The target was a pyridoxamine 5'-phosphate oxidase N-terminal domain-containing protein from Actinomycetes.

Target sequence: MARLTDEVRRLFDDKNFAVLSTVEPDGAPHSTVVWVKRDEDDLLFALPRSRRKTANLYRDPRVSVAIFDPAGPYESVQVQGVAALQDDPDGTLIDELSHEYTGGPYPGFAGPNPEWVIARVTVEKVFSPWPA

Starting nanobody binder, numbered sequentially: QVQLQESGGGLVQAGGSLKLSCTASGLTLRTVDTGWFRQIARKKREFVASIGGDDGGPNYLDSVKGRFIISRDDAKNTLYLQMNSLKPEDTAVYYCAALAIRISGGNNTSELYWGQGTQVTVSS

The two are predicted to dock like this:
Amino acid sequence: MARLTDEVRRLFDDKNFAVLSTVEPDGAPHSTVVWVKRDEDDLLFALPRSRRKTANLYRDPRVSVAIFDPAGPYESVQVQGVAALQDDPDGTLIDELSHEYTGGPYPGFAGPNPEWVIARVTVEKVFSPWPA
Amino acid sequence: QVQLQESGGGLVQAGGSLKLSCTASGLTLRTVDTGWFRQIARKKREFVASIGGDDGGPNYLDSVKGRFIISRDDAKNTLYLQMNSLKPEDTAVYYCAALAIRISGGNNTSELYWGQGTQVTVSS
Repeated sequence: MARLTDEVRRLFDDKNFAVLSTVEPDGAPHSTVVWVKRDEDDLLFALPRSRRKTANLYRDPRVSVAIFDPAGPYESVQVQGVAALQDDPDGTLIDELSHEYTGGPYPGFAGPNPEWVIARVTVEKVFSPWPA
Repeated sequence: QVQLQESGGGLVQAGGSLKLSCTASGLTLRTVDTGWFRQIARKKREFVASIGGDDGGPNYLDSVKGRFIISRDDAKNTLYLQMNSLKPEDTAVYYCAALAIRISGGNNTSELYWGQGTQVTVSS
């Protein structure tokens, strides 16, 4: 379990887009651009149950997350960790993230019953450009 | 500047068909989540159908499954909704929507864009 420094926390707090990478059945990486919330030293993602990344995480919880500030893109951060999945039937996390990133409620692109899941990533390694 | 422009609405008899189009400028529909929503008079705007970028969709409102087909023509940057077996309860203003990333001045935001809407009226 790794502790996030203030500079790393800022990247995850500032409404930057994260790249979430999961492991396909054949071991290949699968990467998508997602919204992220930080909860202390954990990272939270709102995923519809039917998405490939969600299925990947049920099979293999290993993740890599990359993030950067587009105003300073050469200072990027990668974290590695493991995801624990929890049902969020009321969609509380996606609603919070939508308000943060778009200024309003999630418009429903995942359909009427997406079966929201929270992926809570426990961070194990941090790779950052800043000295420790 | 992002614009979404719907067309193809109109008046149709119950059991009939219409095809809605939504042409986008200022963003590429293939790379984002897009969909159709509708507003029935005196109700909140409701989801109808969506199609996403990577591995996303299509998704449908249960009451339109098997009757409506969402599709996208990437070369024309146009989203479609084929509406078959129309019922009076499908009467609504139909809106095209996209959730896009805007990068401006070193910032990035997710922004929700709506078209102006196109009226579909299904008479019994």

Nothing was measured in the laboratory; all structures and effects on binding were computed.

S50K in the binder was predicted to bind the target far more loosely than the starting design. In CDR2, S50 had rested against target F109 and hydrogen-bonded to its backbone. The lysine variant could not be placed reliably, so crowding by the long, charged side chain was only a possible cause.

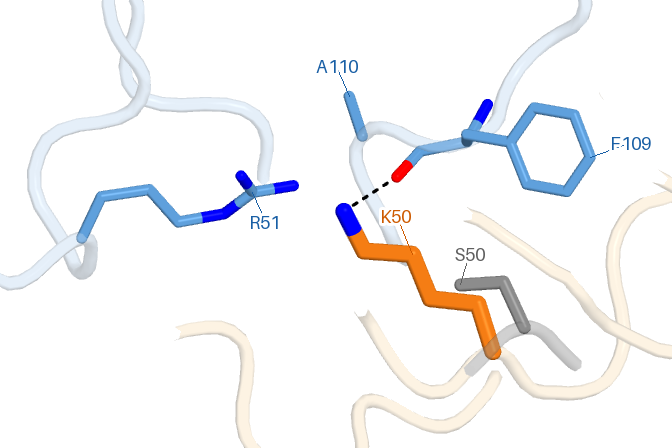
Binder S50K with target R51, F109 and A110, showing the old side chain in gray, the new in orange and target residues in blue. Only one of the repeated predictions is pictured each time, with dashes for its possible hydrogen bonds; a bond that most other predictions lack is treated as absent in the text.

Predicted binding strength for the G35S candidate was lower than for the starting design. G35 in CDR1 had only grazed target F109. There may have been little room for a side chain, but the model gave no dependable arrangement to confirm this.

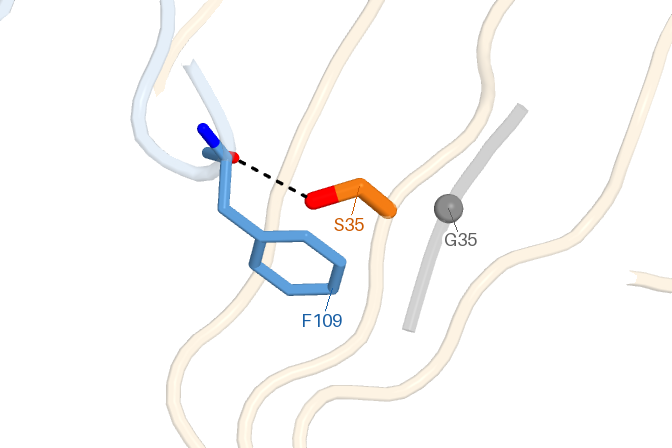
Binder G35S with target F109.

G52D+G57I in CDR2 was expected to raise affinity greatly, and this candidate became the current lead. Neither glycine had made a stable contact. Binder D52 formed a salt bridge with target R51, while I57 found no steady partner. Binder D55 gained a salt bridge to target R52 and a hydrogen bond to H30, and packing shifted around target G108 to A110. Charge pairing plausibly drove the gain, although the mutations were not tested separately.

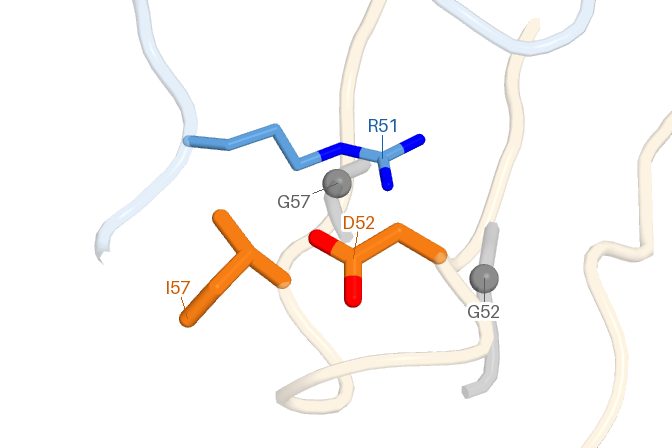
Binder G52D+G57I with target R51.

Relative to the current lead, A97D+S110P in CDR3 greatly weakened the modelled association. D97 kept the alanine's contact with target F109 but set a charge against that nonpolar ring. P110 touched target F17, W35, Y101 and T102 but, lacking a hydroxyl and an amide hydrogen, lost the serine's hydrogen bonds to W35 and the Y101 backbone. Either mutation could have been responsible.

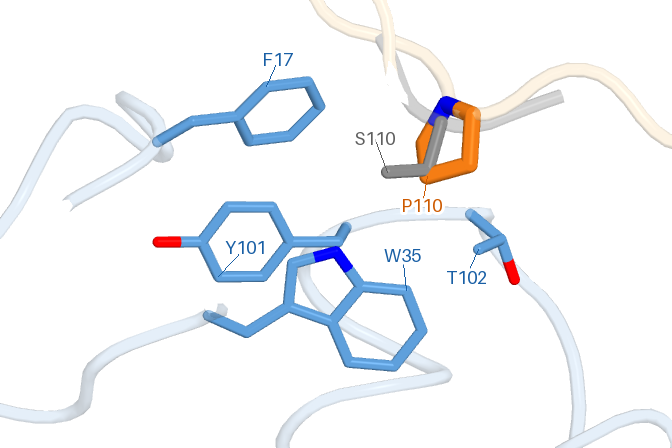
Binder S110P with target F17, W35, Y101 and T102.

With D54E, the binder was predicted to hold the target more loosely than the current lead. D54 in CDR2 had touched target T32 and formed salt bridges with R51 and K53. Glutamate kept these and added contacts, but neighbouring binder D55 lost its hydrogen bond to target H30, suggesting that the longer side chain displaced the loop.

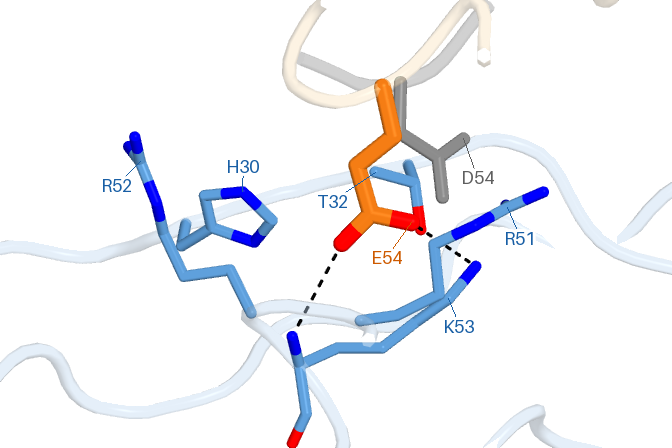
Binder D54E with target H30, T32, R51, R52 and K53.

Computed binding strength for G35Y+L99F was far below that of the current lead. Binder G35 had lain at the edge of target F109, and L99 in CDR3 had packed against target W35 and F109. Two added rings may have overfilled this space, though no reliable structure emerged.

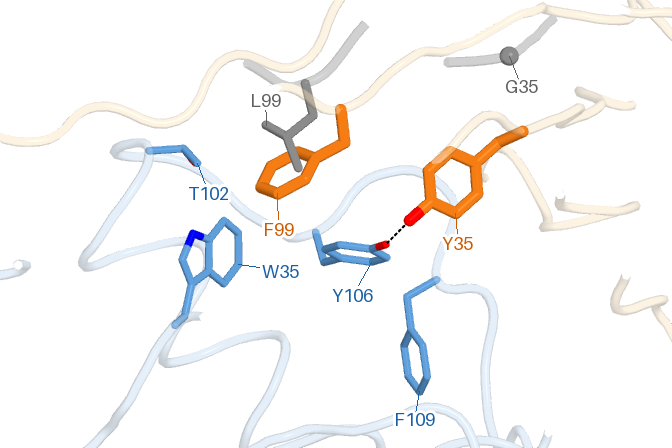
Binder G35Y+L99F with target W35, T102, Y106 and F109.

T34S+S110Q was expected to lower affinity relative to the current lead. Binder position 34 in CDR1 only brushed target F109 with either residue. Q110 retained a hydrogen bond to target W35 and reached F17, but lost the serine's contacts with Y101, while binder L99 slipped off target W35. The larger glutamine may have fitted less well, but its effect was not isolated.

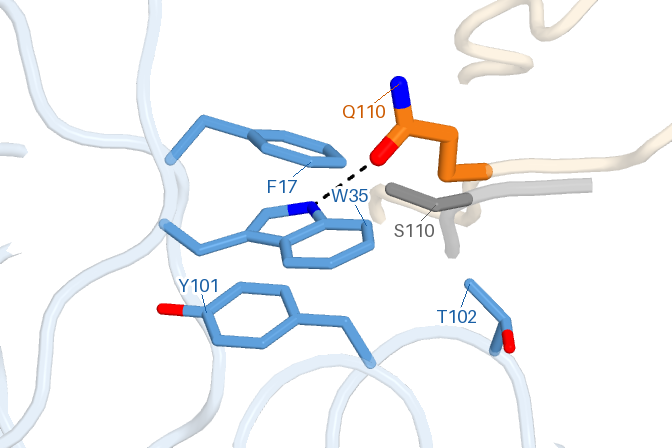
Binder S110Q with target F17, W35, Y101 and T102.

Compared with the current lead, D55E weakened the predicted association. Glutamate touched target R51 and R52 and bonded to the R52 backbone, but gave up the aspartate's salt bridge to R52 and hydrogen bond to H30. The bridge from binder D52 to target R51 also disappeared. With charge unchanged, side-chain length appeared to matter.

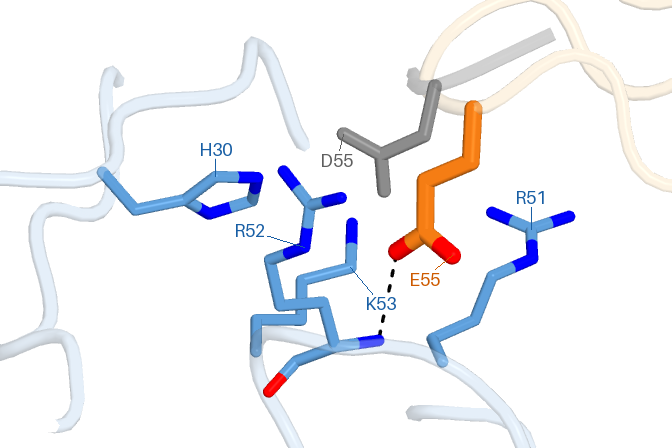
Binder D55E with target H30, R51, R52 and K53.

The N108P candidate was predicted to bind about as tightly as the current lead and was not adopted. Proline lay against target F17 and P70 as asparagine had, suggesting that this part of CDR3 tolerated a more rigid backbone.

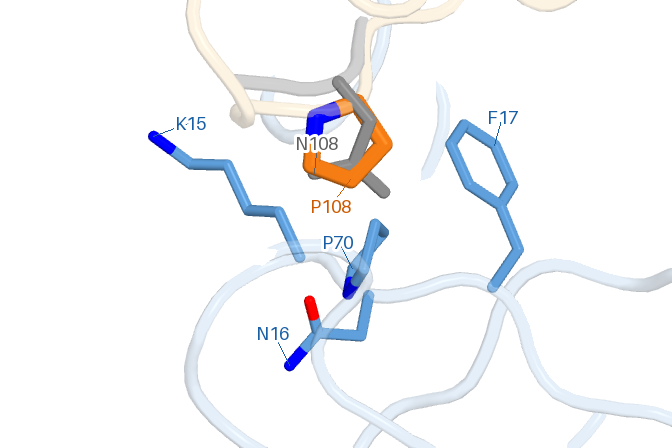
Binder N108P with target K15, N16, F17 and P70.

Modelled binding strength for D52E was lower than for the current lead. Both acids formed a salt bridge with target R51, so the direct contacts did not explain the decline. Elsewhere, binder F37 lost contact with target G108 while a few other contacts formed.

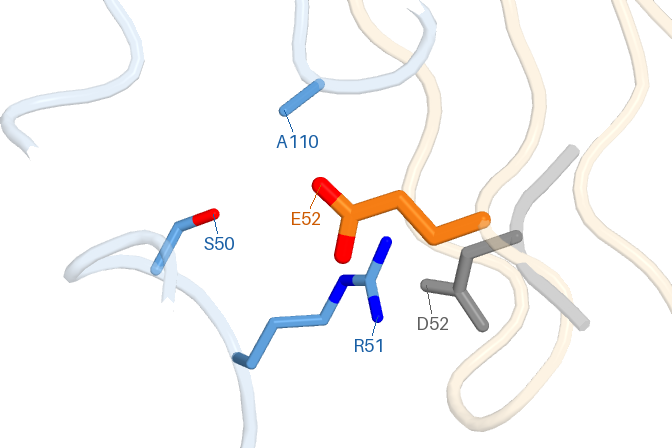
Binder D52E with target S50, R51 and A110.

L112V in CDR3 was expected to raise affinity, and it joined G52D+G57I in the current lead. Valine preserved the leucine's packing against target P107 and F109, and binder I101 gained a contact with target V33. The shorter hydrophobic side chain may have let the loop settle more closely.

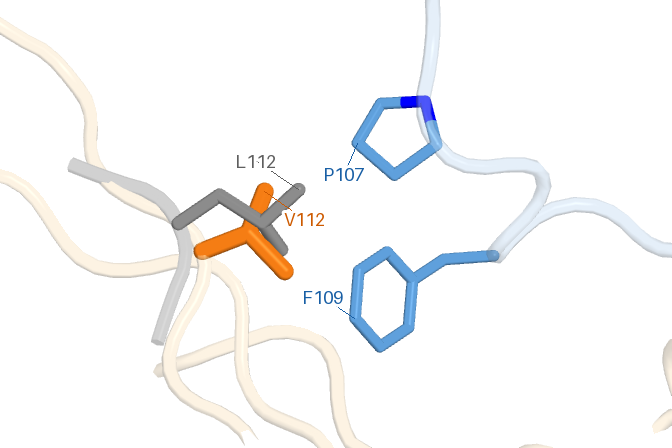
Binder L112V with target P107 and F109.

Relative to that lead, D52V sharply weakened the computed association. Valine touched target F109 but could not replace the salt bridge to R51. Binder D33 also lost its bridge to target R51, and binder D55 its hydrogen bond to target H30. The aspartate at 52 thus seemed to support a wider polar network.

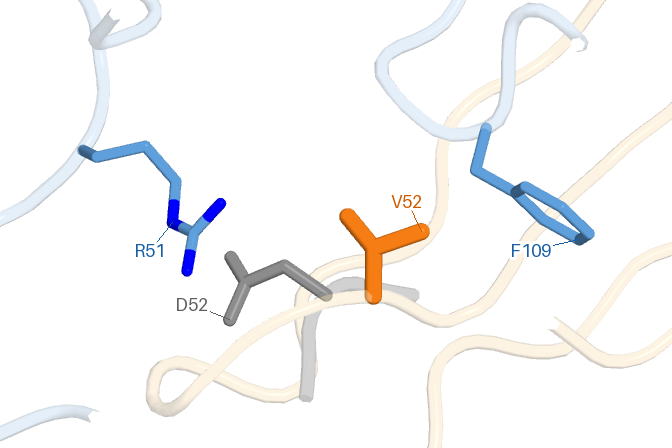
Binder D52V with target R51 and F109.

With N108L, the binder was predicted to bind much like the current lead, which was retained. Leucine kept the contacts with target F17 and P70 but dropped the hydrogen bond to N16. The backbone bond between binder S110 and target Y101 and some CDR3 packing were also lost, with no evident net cost.

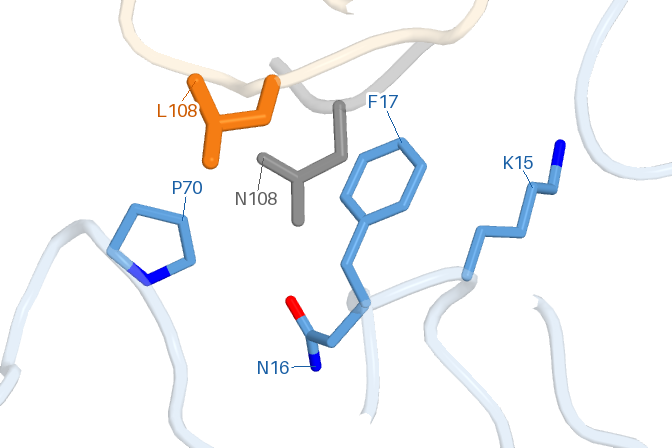
Binder N108L with target K15, N16, F17 and P70.

Predicted binding strength for N108S was about level with the current lead, so asparagine stayed. Serine still touched target F17 but no longer engaged N16 or P70, suggesting that those two contacts contributed little.

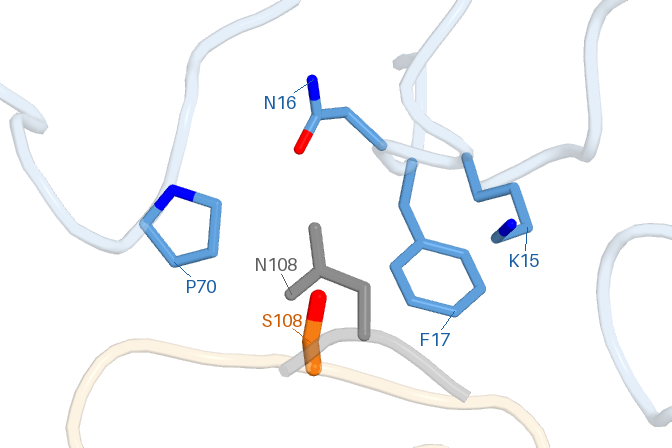
Binder N108S with target K15, N16, F17 and P70.

D52P+S110N was expected to lower affinity far below that of the current lead. P52 touched target R51 without pairing with its charge, and binder D55 lost its hold on target H30 and R52. N110 lay against target F17, W35 and T102 but made neither of the serine's hydrogen bonds. Both loops lost polar contacts, and their contributions could not be separated.

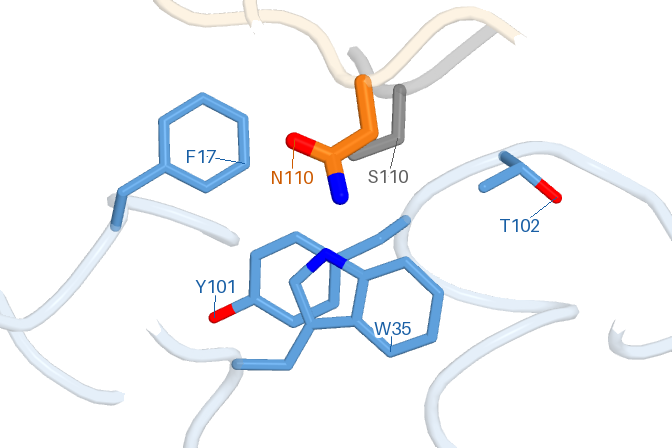
Binder S110N with target F17, W35, Y101 and T102.

Relative to the current lead, L99I strengthened the predicted association and was kept. Isoleucine contacted target W35 and F109 just as leucine had, so the contacts alone did not explain the gain. Branching nearer the backbone may have suited the two aromatic rings better.

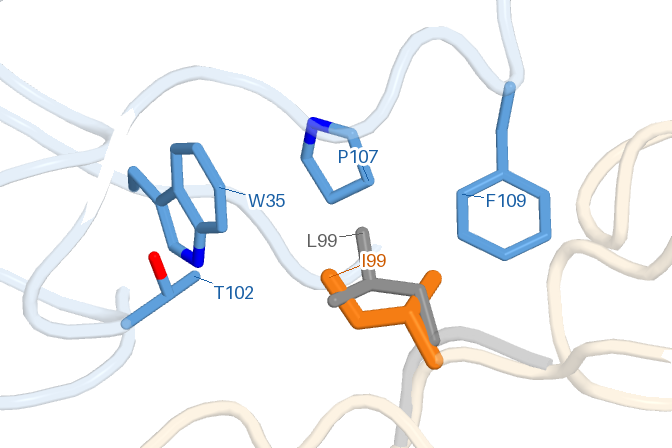
Binder L99I with target W35, T102, P107 and F109.

The best design overall carried G52D+G57I+L99I+L112V. It was predicted to bind far more strongly than the starting nanobody, and its interface was modelled with confidence.

Final sequence: QVQLQESGGGLVQAGGSLKLSCTASGLTLRTVDTGWFRQIARKKREFVASIDGDDGIPNYLDSVKGRFIISRDDAKNTLYLQMNSLKPEDTAVYYCAAIAIRISGGNNTSEVYWGQGTQVTVSS

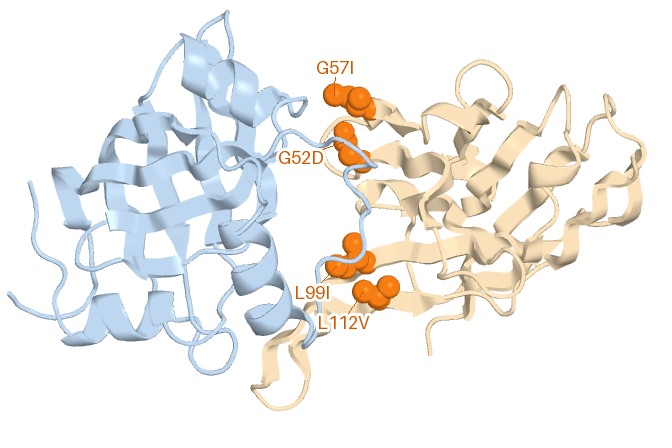
The final complex, with the target in pale blue, the binder in pale orange and the side chains of G52D+G57I+L99I+L112V as orange spheres.

The predictions favored short acidic side chains facing the target's basic stretch. Binder D33, D52 and D54 paired with target R51, binder D54 also with target K53, and binder D55 with target R52 and H30. Glutamate was poorer at binder positions 52, 54 and 55, and uncharged valine at 52 was far poorer.

Around target W35 and the loop bearing F109, the predictions favored closely fitted nonpolar residues: binder framework F37 and F47, together with A97, I99 and V112. Small serines at binder positions 50 and 110 supplied hydrogen bonds, the first to target F109 and the second to target W35 and Y101. Binder position 108 accepted proline, leucine or serine, and the contribution of I57 remained unknown.

The predictions argued against lysine at binder position 50 and against replacing G35. A charge at 97, an aromatic ring at 99 and replacements of S110 also looked unfavorable, although each was tested only alongside another mutation.